# Designing a nanobody against a response regulator receiver protein

A methionine sits on a helix of the target, a response regulator receiver protein from Bacillota, among a mix of hydrophobic and acidic neighbours. The binder facing this surface is a nanobody, numbered sequentially along its chain rather than by an antibody scheme. All structures and binding outcomes here are computed, not measured in an assay.

Target: MTDDFSVLVVDDNEINLMLMEDILDVMDIKKVKTIDSGIQAVQEIEANPNYDVVVMDICMPTMDGYEASKKLRHIGYKGRIVALTANLLSKEDPKFQEAMMDDILLKPIDLNMIKKVLCYT

Starting nanobody: QVQLVESGGGLVQPGGSLRLSCVDSRSISGIWIMNWYRQAPGKERELVAALLFLGSTYYADSVKGRFTISRDNAKNTVYLQMRDLKPEDTAVYYCNLQLIAPGAENPWGQGTQVTVSS

Backbone model:
């Protein structure tokens, strides 16, 4: 899990990006990149598609997390996409299903929930 | 009930310094963010600085290089050291604790006035 597991974190809020970096560091995940927009996330995956997980904030200006996820899938990203949201969201929600996302992280984030969601089991 | 108490505000000339304090009576553990916000008359409250639980710091562009946030865990106190103060820094300064846990209370302080005037 540790040295080879890679995470891309996408959130337009700099504090949220810093918080996620700190939380992932506590989990001993060393390959972490942070991006501050959906547009830049698409560009990053085009250049480097080998992230194991993308943690995608839903509420972002210009391109929200659903749109960004659709574009990632369109360009062929095959890893996991985990939605990050402050609102209750169901995997049965049409927007979540249309975006081809895999799982949900609710804000406020805690360490135990991140471990469960990022690690499959 | 959690209460945060700010202090250290006052009247200062441009170029001066102040150190704000924010005291929380509880020991804080887990995942947290301690924030300093400010609100000038007629303006929206804006984030000025944040200290994250592992020691990472954030500063608004308008205060980078002039303000420093720090914490003394033994005293449960977060400081905002403000240097090279400008009239634009005039505002009520608030501290705010965000506990990153379900159902957590995220208390605000009462605020402390900083006035930078020649």
């Amino acid at each position: 899990m540790t040295d080879d597991f890679s995470v891309l974190v996408v959130d337009d809020n700099e504090i949220n990006l810093m918080l996620m970096e700190d939380i992932l560091d506590v989990m001993d995940i060393k390959k972490v990149k942070t991006i501050d927009s959906g547009i830049q996330a698409v560009q990053e995956i085009e250049a480097n598609p080998n992230y194991d997980v993308v943690v995608m904030d839903i509420c972002m200006p210009t391109m929200d997390g659903y749109e960004a996820s659709k574009k990632l899938r369109h360009i062929g990203y095959k890893g996991r996409i985990v939605a990050l949201t402050a609102n209750l969201l169901s995997k049965e929600d049409p927007k979540f299903q249309e975006a081809m996302m895999d799982d949900i992280l609710l804000k406020p984030i805690d360490l135990n929930m991140i471990k469960k969601v990022l690690c499959y089991t | 009930q959690v209460q945060l108490v700010e202090s250290g505000g006052g009247l200062v000339q441009p170029g001066g310094s102040l150190r704000l304090s924010c005291v929380d009576s509880r020991s804080i553990s887990g995942i947290w963010i301690m924030n300093w916000y400010r609100q000038a008359p007629g303006k929206e409250r804006e984030l000025v600085a944040a200290l994250l639980f592992l020691g990472s710091t954030y500063y608004a562009d308008s205060v980078k290089g002039r303000f420093t946030i720090s914490r003394d865990n033994a005293k449960n106190t977060v400081y905002l050291q403000m240097r090279d103060l400008k009239p634009e820094d005039t505002a009520v300064y608030y501290c705010n604790l965000q506990l990153i846990a379900p159902g957590a209370e995220n208390p605000w302080g009462q605020g402390t006035q900083v006035t930078v005037s020649s």

## Y58F/A101V

Problem: Is Y58F/A101V predicted to give a better binder than the starting design?

Solution: No, an equivalent one, so neither swap is kept. In CDR2, F58 rests against target E14, I15 and M18 just as tyrosine does, suggesting that the hydroxyl adds little. In CDR3, valine, like alanine, only grazes target P108.

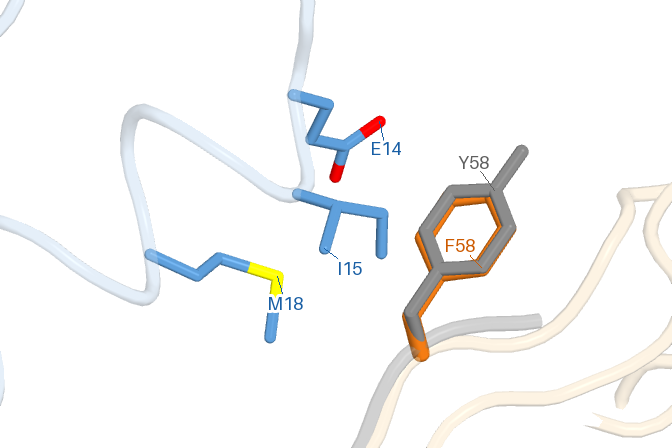
Y58F beside target E14, I15 and M18, with the old side chain gray, the new one orange and target residues blue. Each close-up shows one of several predicted models, with close polar atoms joined by dashes; the discussion ignores those that don't recur across predictions.

## S56R

Problem: Does S56R bring about stronger predicted binding than the starting design has?

Solution: Yes, and this variant becomes the best design so far. The CDR2 serine makes a hydrogen bond to target D22. Arginine lies along target M18 and forms salt bridges with E21 and D22. Its long aliphatic stem and positive tip probably suit this pairing of methionine and acids.

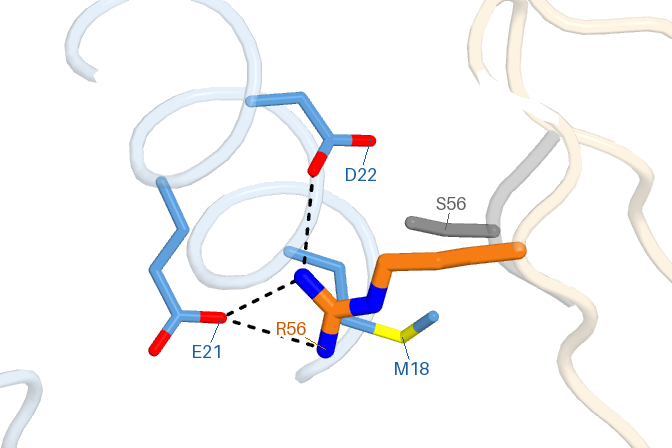
S56R with target M18, E21 and D22.

## T57S/Y58W

Problem: Rate T57S/Y58W as a modification to predicted binding.

Solution: Beneficial, most likely, and both swaps join R56. Tryptophan keeps tyrosine's contacts with target E14, I15 and M18 and adds a hydrogen bond to E14, although binder framework residue L47 loses touch with I15. Position 57 merely brushes M18 before and after. The broad indole and its NH donor plausibly explain the gain, but this variant cannot separate the swaps.

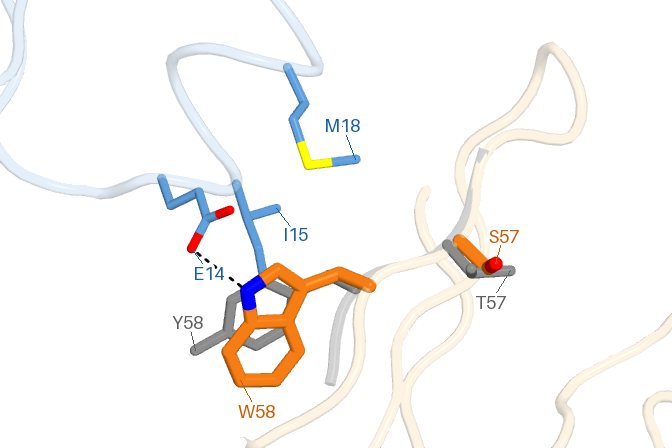
Y58W and T57S near target E14, I15 and M18.

## I31L/L52G/W58Y/I100L

Problem: True or false: with I31L/L52G/W58Y/I100L, predicted binding falls below that of the best design so far.

Solution: True, by a large margin, and the variant is dropped. Glycine gives up leucine's packing against target M18 and L19, while Y58 retains only E14, without the hydrogen bond. CDR1 position 31 moves from target I23 and L111 to V26, and CDR3 position 100 trades P108 and I109 for I23. Binder F53 also leaves L19 and I23. The interface seems to shift, and no single swap can be blamed.

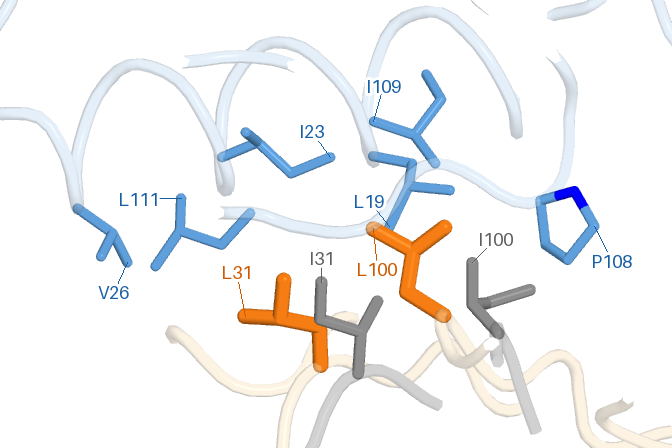
I100L and I31L with target L19, I23, V26, P108, I109 and L111.

## I31L/I33Y

Problem: Would the I31L/I33Y variant be expected to bind less well than the best design so far?

Solution: Yes, less well, so it is set aside. Binder I31 nestles against target I23 and L111, whereas leucine only skims L111. Nearby in CDR1, Y33 meets target L19 as isoleucine does. The looser fit at 31 may be the cost, though the bulkier tyrosine could contribute.

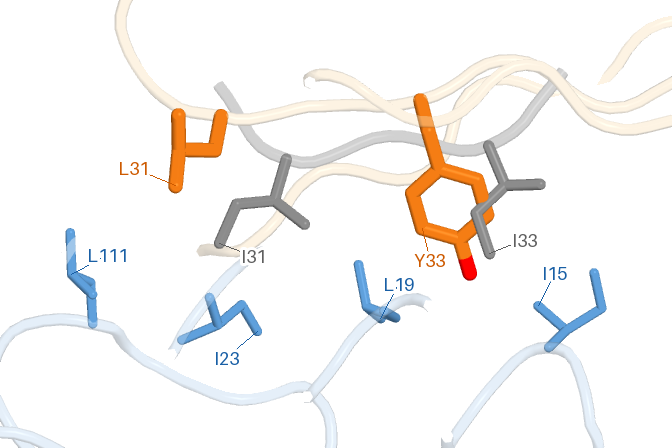
I31L and I33Y with target I15, L19, I23 and L111.

## L52G/S57P

Problem: Would ordering L52G/S57P give me a better binder, going by the predictions?

Solution: No, a far worse one, and neither swap stays. Without a side chain, position 52 loses its hold on target M18 and L19, and binder F53 again slips off L19 and I23. Proline, like serine, hardly reaches M18. The same rearrangement appears in the earlier variant containing L52G, which suggests that leucine helps seat CDR2.

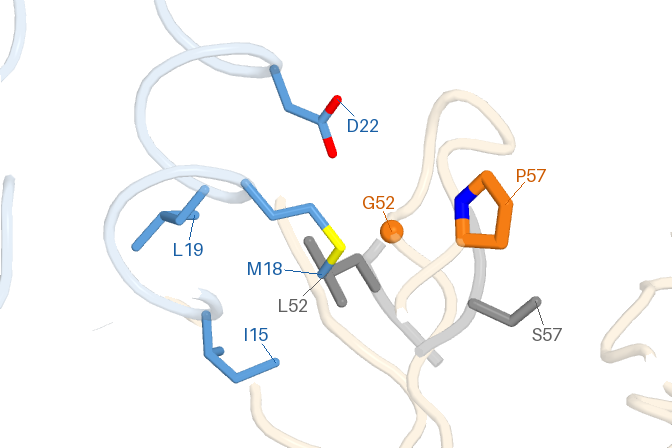
L52G and S57P with target I15, M18, L19 and D22.

## F53Y

Problem: Does F53Y bring about stronger computed binding than the best design so far?

Solution: No, it weakens sharply, so phenylalanine stays. This CDR2 ring lies against target L19, D22, I23 and V26, but tyrosine keeps only L19. Binder I31 also loses target L111, and binder L54 loses V26. The added hydroxyl probably finds neither room nor a partner in this largely hydrophobic spot.

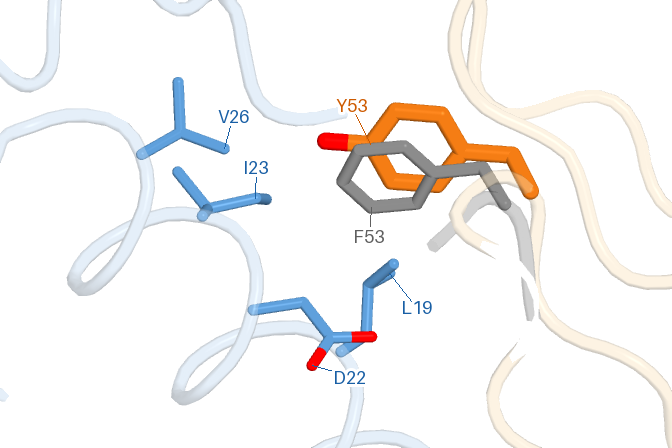
F53Y with target L19, D22, I23 and V26.

## A50I/L52Y

Problem: Rate A50I/L52Y for its effect on modelled binding.

Solution: Very harmful, most likely, and it is discarded. Binder A50 sits at the edge of target I15, and L52 fits against M18 and L19. With both enlarged, no reliable bound arrangement emerges. Crowding is a reasonable guess, but there are no new contacts to check it against.

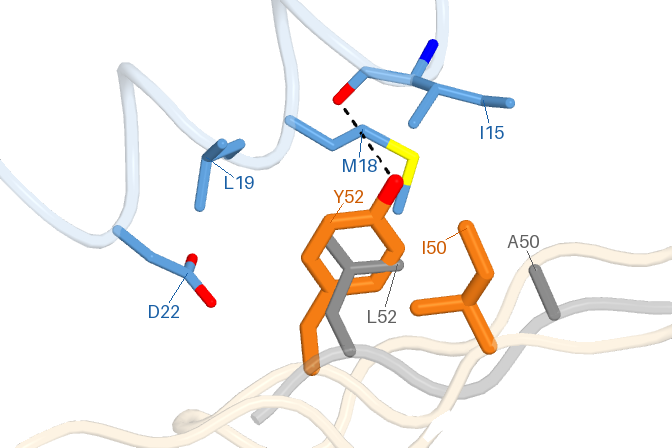
L52Y and A50I with target I15, M18, L19 and D22.

## N106H

Problem: True or false: with N106H, the nanobody is no longer predicted to bind as well as the best design so far.

Solution: False; it is predicted to bind about as well, and the best design so far stands. Neither side chain at this CDR3 position makes lasting contact with the target, which fits the unchanged result.

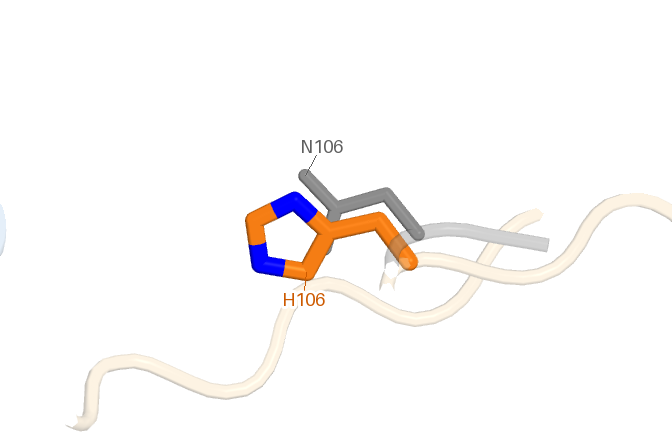
N106H, with no target residue close enough to be drawn.

## W58V

Problem: Would the W58V variant be predicted to bind less well than the best design so far?

Solution: Yes, less well, so tryptophan remains. Valine still touches target I15 and M18 but loses both the packing and the hydrogen bond with E14. This lone swap supports the idea that the indole's reach and polar NH are useful.

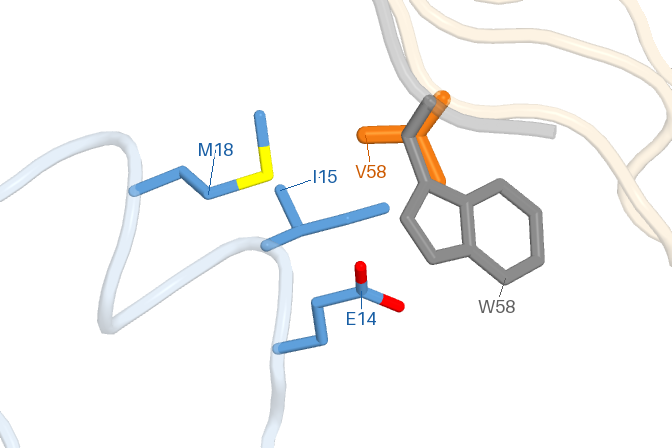
W58V with target E14, I15 and M18.

## I33M/R56F/W58M/A101W

Problem: Is I33M/R56F/W58M/A101W expected to give me a better binder than I have now?

Solution: No, a much worse one, which is not kept. The variant has no dependable placement on the target. It removes the side chains that bond to target E14, E21 and D22, alters the residue against L19 and adds bulk beside P108. Losing the polar anchors may matter most, but the effects cannot be separated.

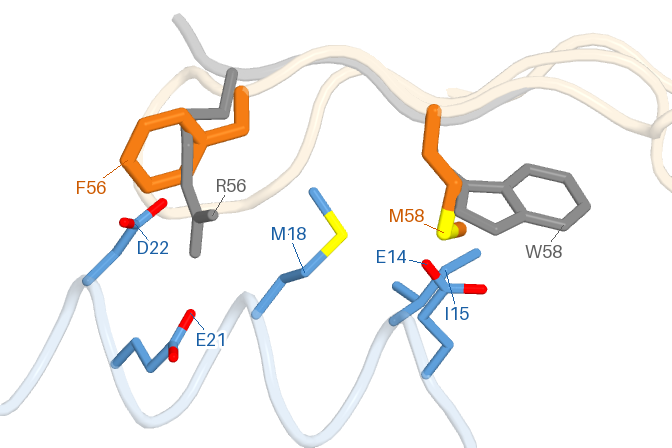
W58M and R56F, laid onto the earlier design's pose, with target E14, I15, M18, E21 and D22.

## I31P/Q98E/L99I/N106H

Problem: Does I31P/Q98E/L99I/N106H bring about stronger predicted binding than the best design so far?

Solution: Yes, and all four swaps are carried forward. Proline meets target I23 and L111 just as isoleucine does, and the three CDR3 positions stay out of regular contact. The contacts therefore do not explain the gain. Proline might stiffen CDR1, or the other swaps might settle CDR3, although N106H alone makes no clear difference.

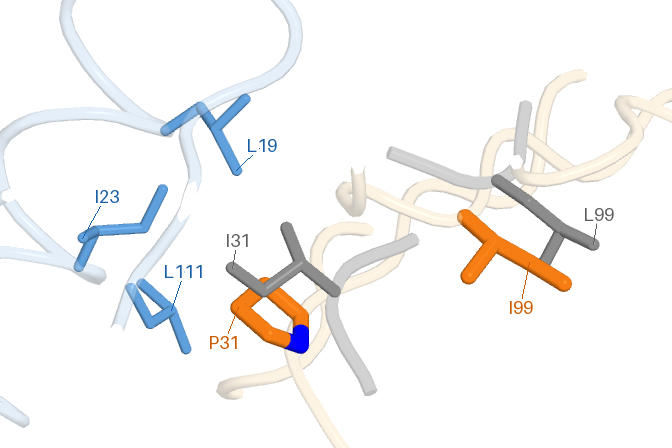
I31P and L99I with target L19, I23 and L111.

## F53V

Problem: Rate F53V as a change to computed binding.

Solution: Severely harmful, most likely, so F53 is retained. Valine loses target I23 and only brushes L19, D22 and V26. Binder P31 comes away from I23, and L52 and I100 from L19. Binder L54 gains a backbone hydrogen bond to D22 and contact with D25, without rescuing the result. Valine seems too small to fill the ring's place.

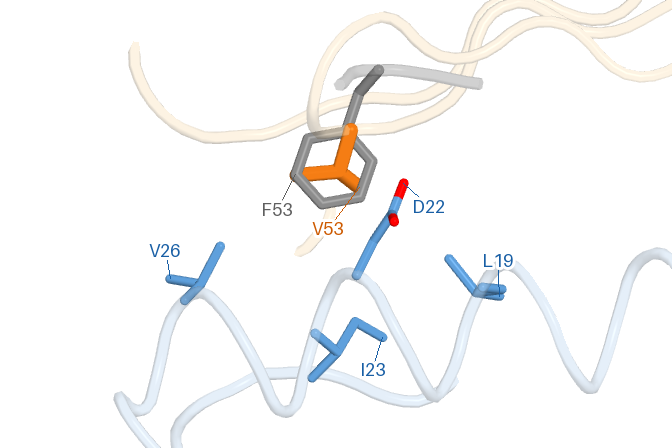
F53V with target L19, D22, I23 and V26.

## L52P/L54N/S57E/I100V

Problem: True or false: L52P/L54N/S57E/I100V lowers predicted binding relative to the best design so far.

Solution: True, and steeply, so it is rejected. No trustworthy complex is obtained. The swaps alter hydrophobic residues that meet target M18, L19, D22 and V26, and add a negative charge near an acidic helix. Lost packing, repulsion or a proline-distorted CDR2 could each contribute.

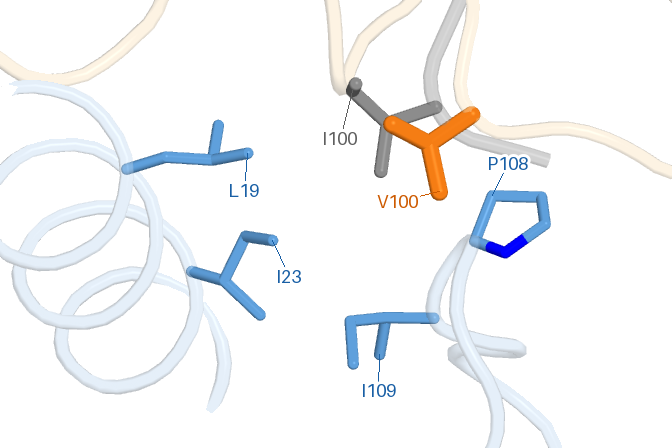
I100V, laid onto the earlier design's pose, with target L19, I23, P108 and I109.

## F53Y/R56V/W58Y/P102Y

Problem: Would the F53Y/R56V/W58Y/P102Y variant be modelled as binding less well than the best design so far?

Solution: Yes, far less well, and it is left behind. Its position on the target is uncertain. F53Y is costly even alone, and here the salt-bridging arginine and hydrogen-bonding tryptophan go too. Little can be inferred about replacing binder P102, which rests against target D110.

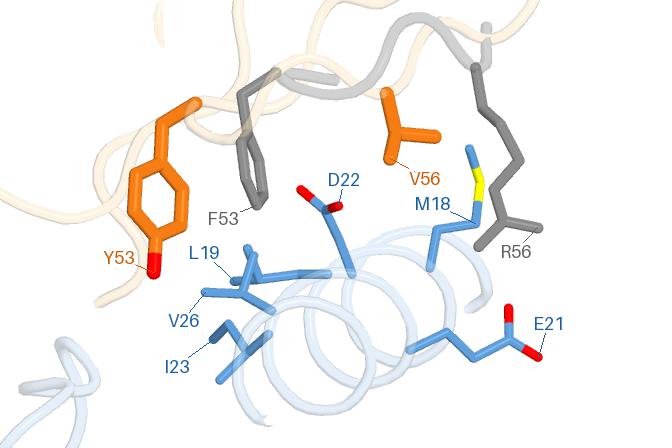
F53Y and R56V with target M18, L19, E21, D22, I23 and V26.

## R56S/A101E

Problem: Do the predictions say R56S/A101E would give me a better binder than I have now?

Solution: No, a worse one, so neither swap is adopted. Arginine lies along target M18, hydrogen-bonds to its backbone and pairs with E21 and D22, while serine scarcely reaches M18 and D22. Position 101 stays at the fringe of target P108 and I109. Losing arginine is the likelier cause, mirroring the gain from S56R alone.

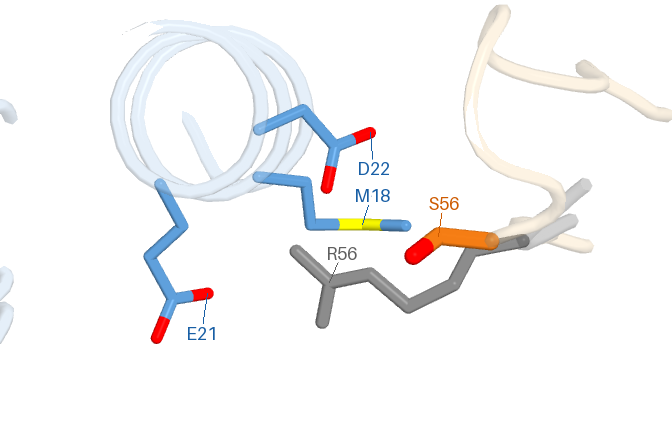
R56S with target M18, E21 and D22.

## What this target wants from a binder

The best design overall carries I31P/S56R/T57S/Y58W/Q98E/L99I/N106H. It is predicted to bind far better than the start, with a confidently modelled interface.

Final nanobody: QVQLVESGGGLVQPGGSLRLSCVDSRSISGPWIMNWYRQAPGKERELVAALLFLGRSWYADSVKGRFTISRDNAKNTVYLQMRDLKPEDTAVYYCNLEIIAPGAEHPWGQGTQVTVSS

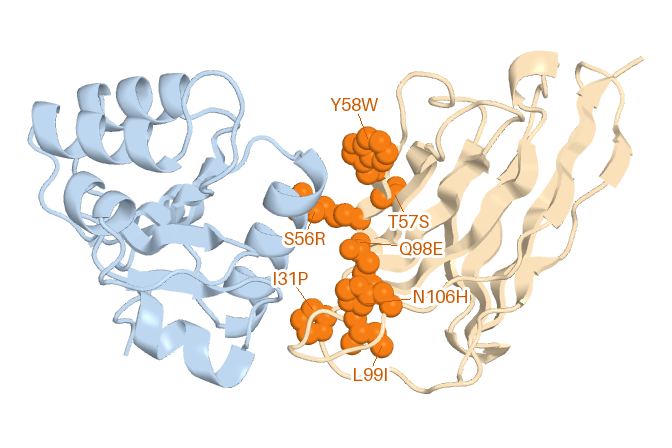
The whole final complex, with the target pale blue, the binder pale orange and side chains that differ from the start shown as orange spheres.

The predictions favor an interface carried by CDR2, with a hydrophobic centre and polar partners for the target's acids. At the centre, they favor phenylalanine at binder position 53, against target L19, I23 and V26, flanked by leucines at 52 and 54. Toward the acids, they favor arginine at 56, spanning M18 to reach E21 and D22, and tryptophan at 58, covering I15 and M18 while bonding to E14.

Around this core, the preferred design has nonpolar support: P31 against target I23 and L111, I33 and I100 against L19, and P102 beside D110. None of these is tested alone, so their individual value is less certain.

The predictions argue against adding a hydroxyl or shrinking the side chain at 53, and against small residues at 56 or 58. Replacing L52 with glycine, tyrosine or proline also looks risky, though each comes with other swaps.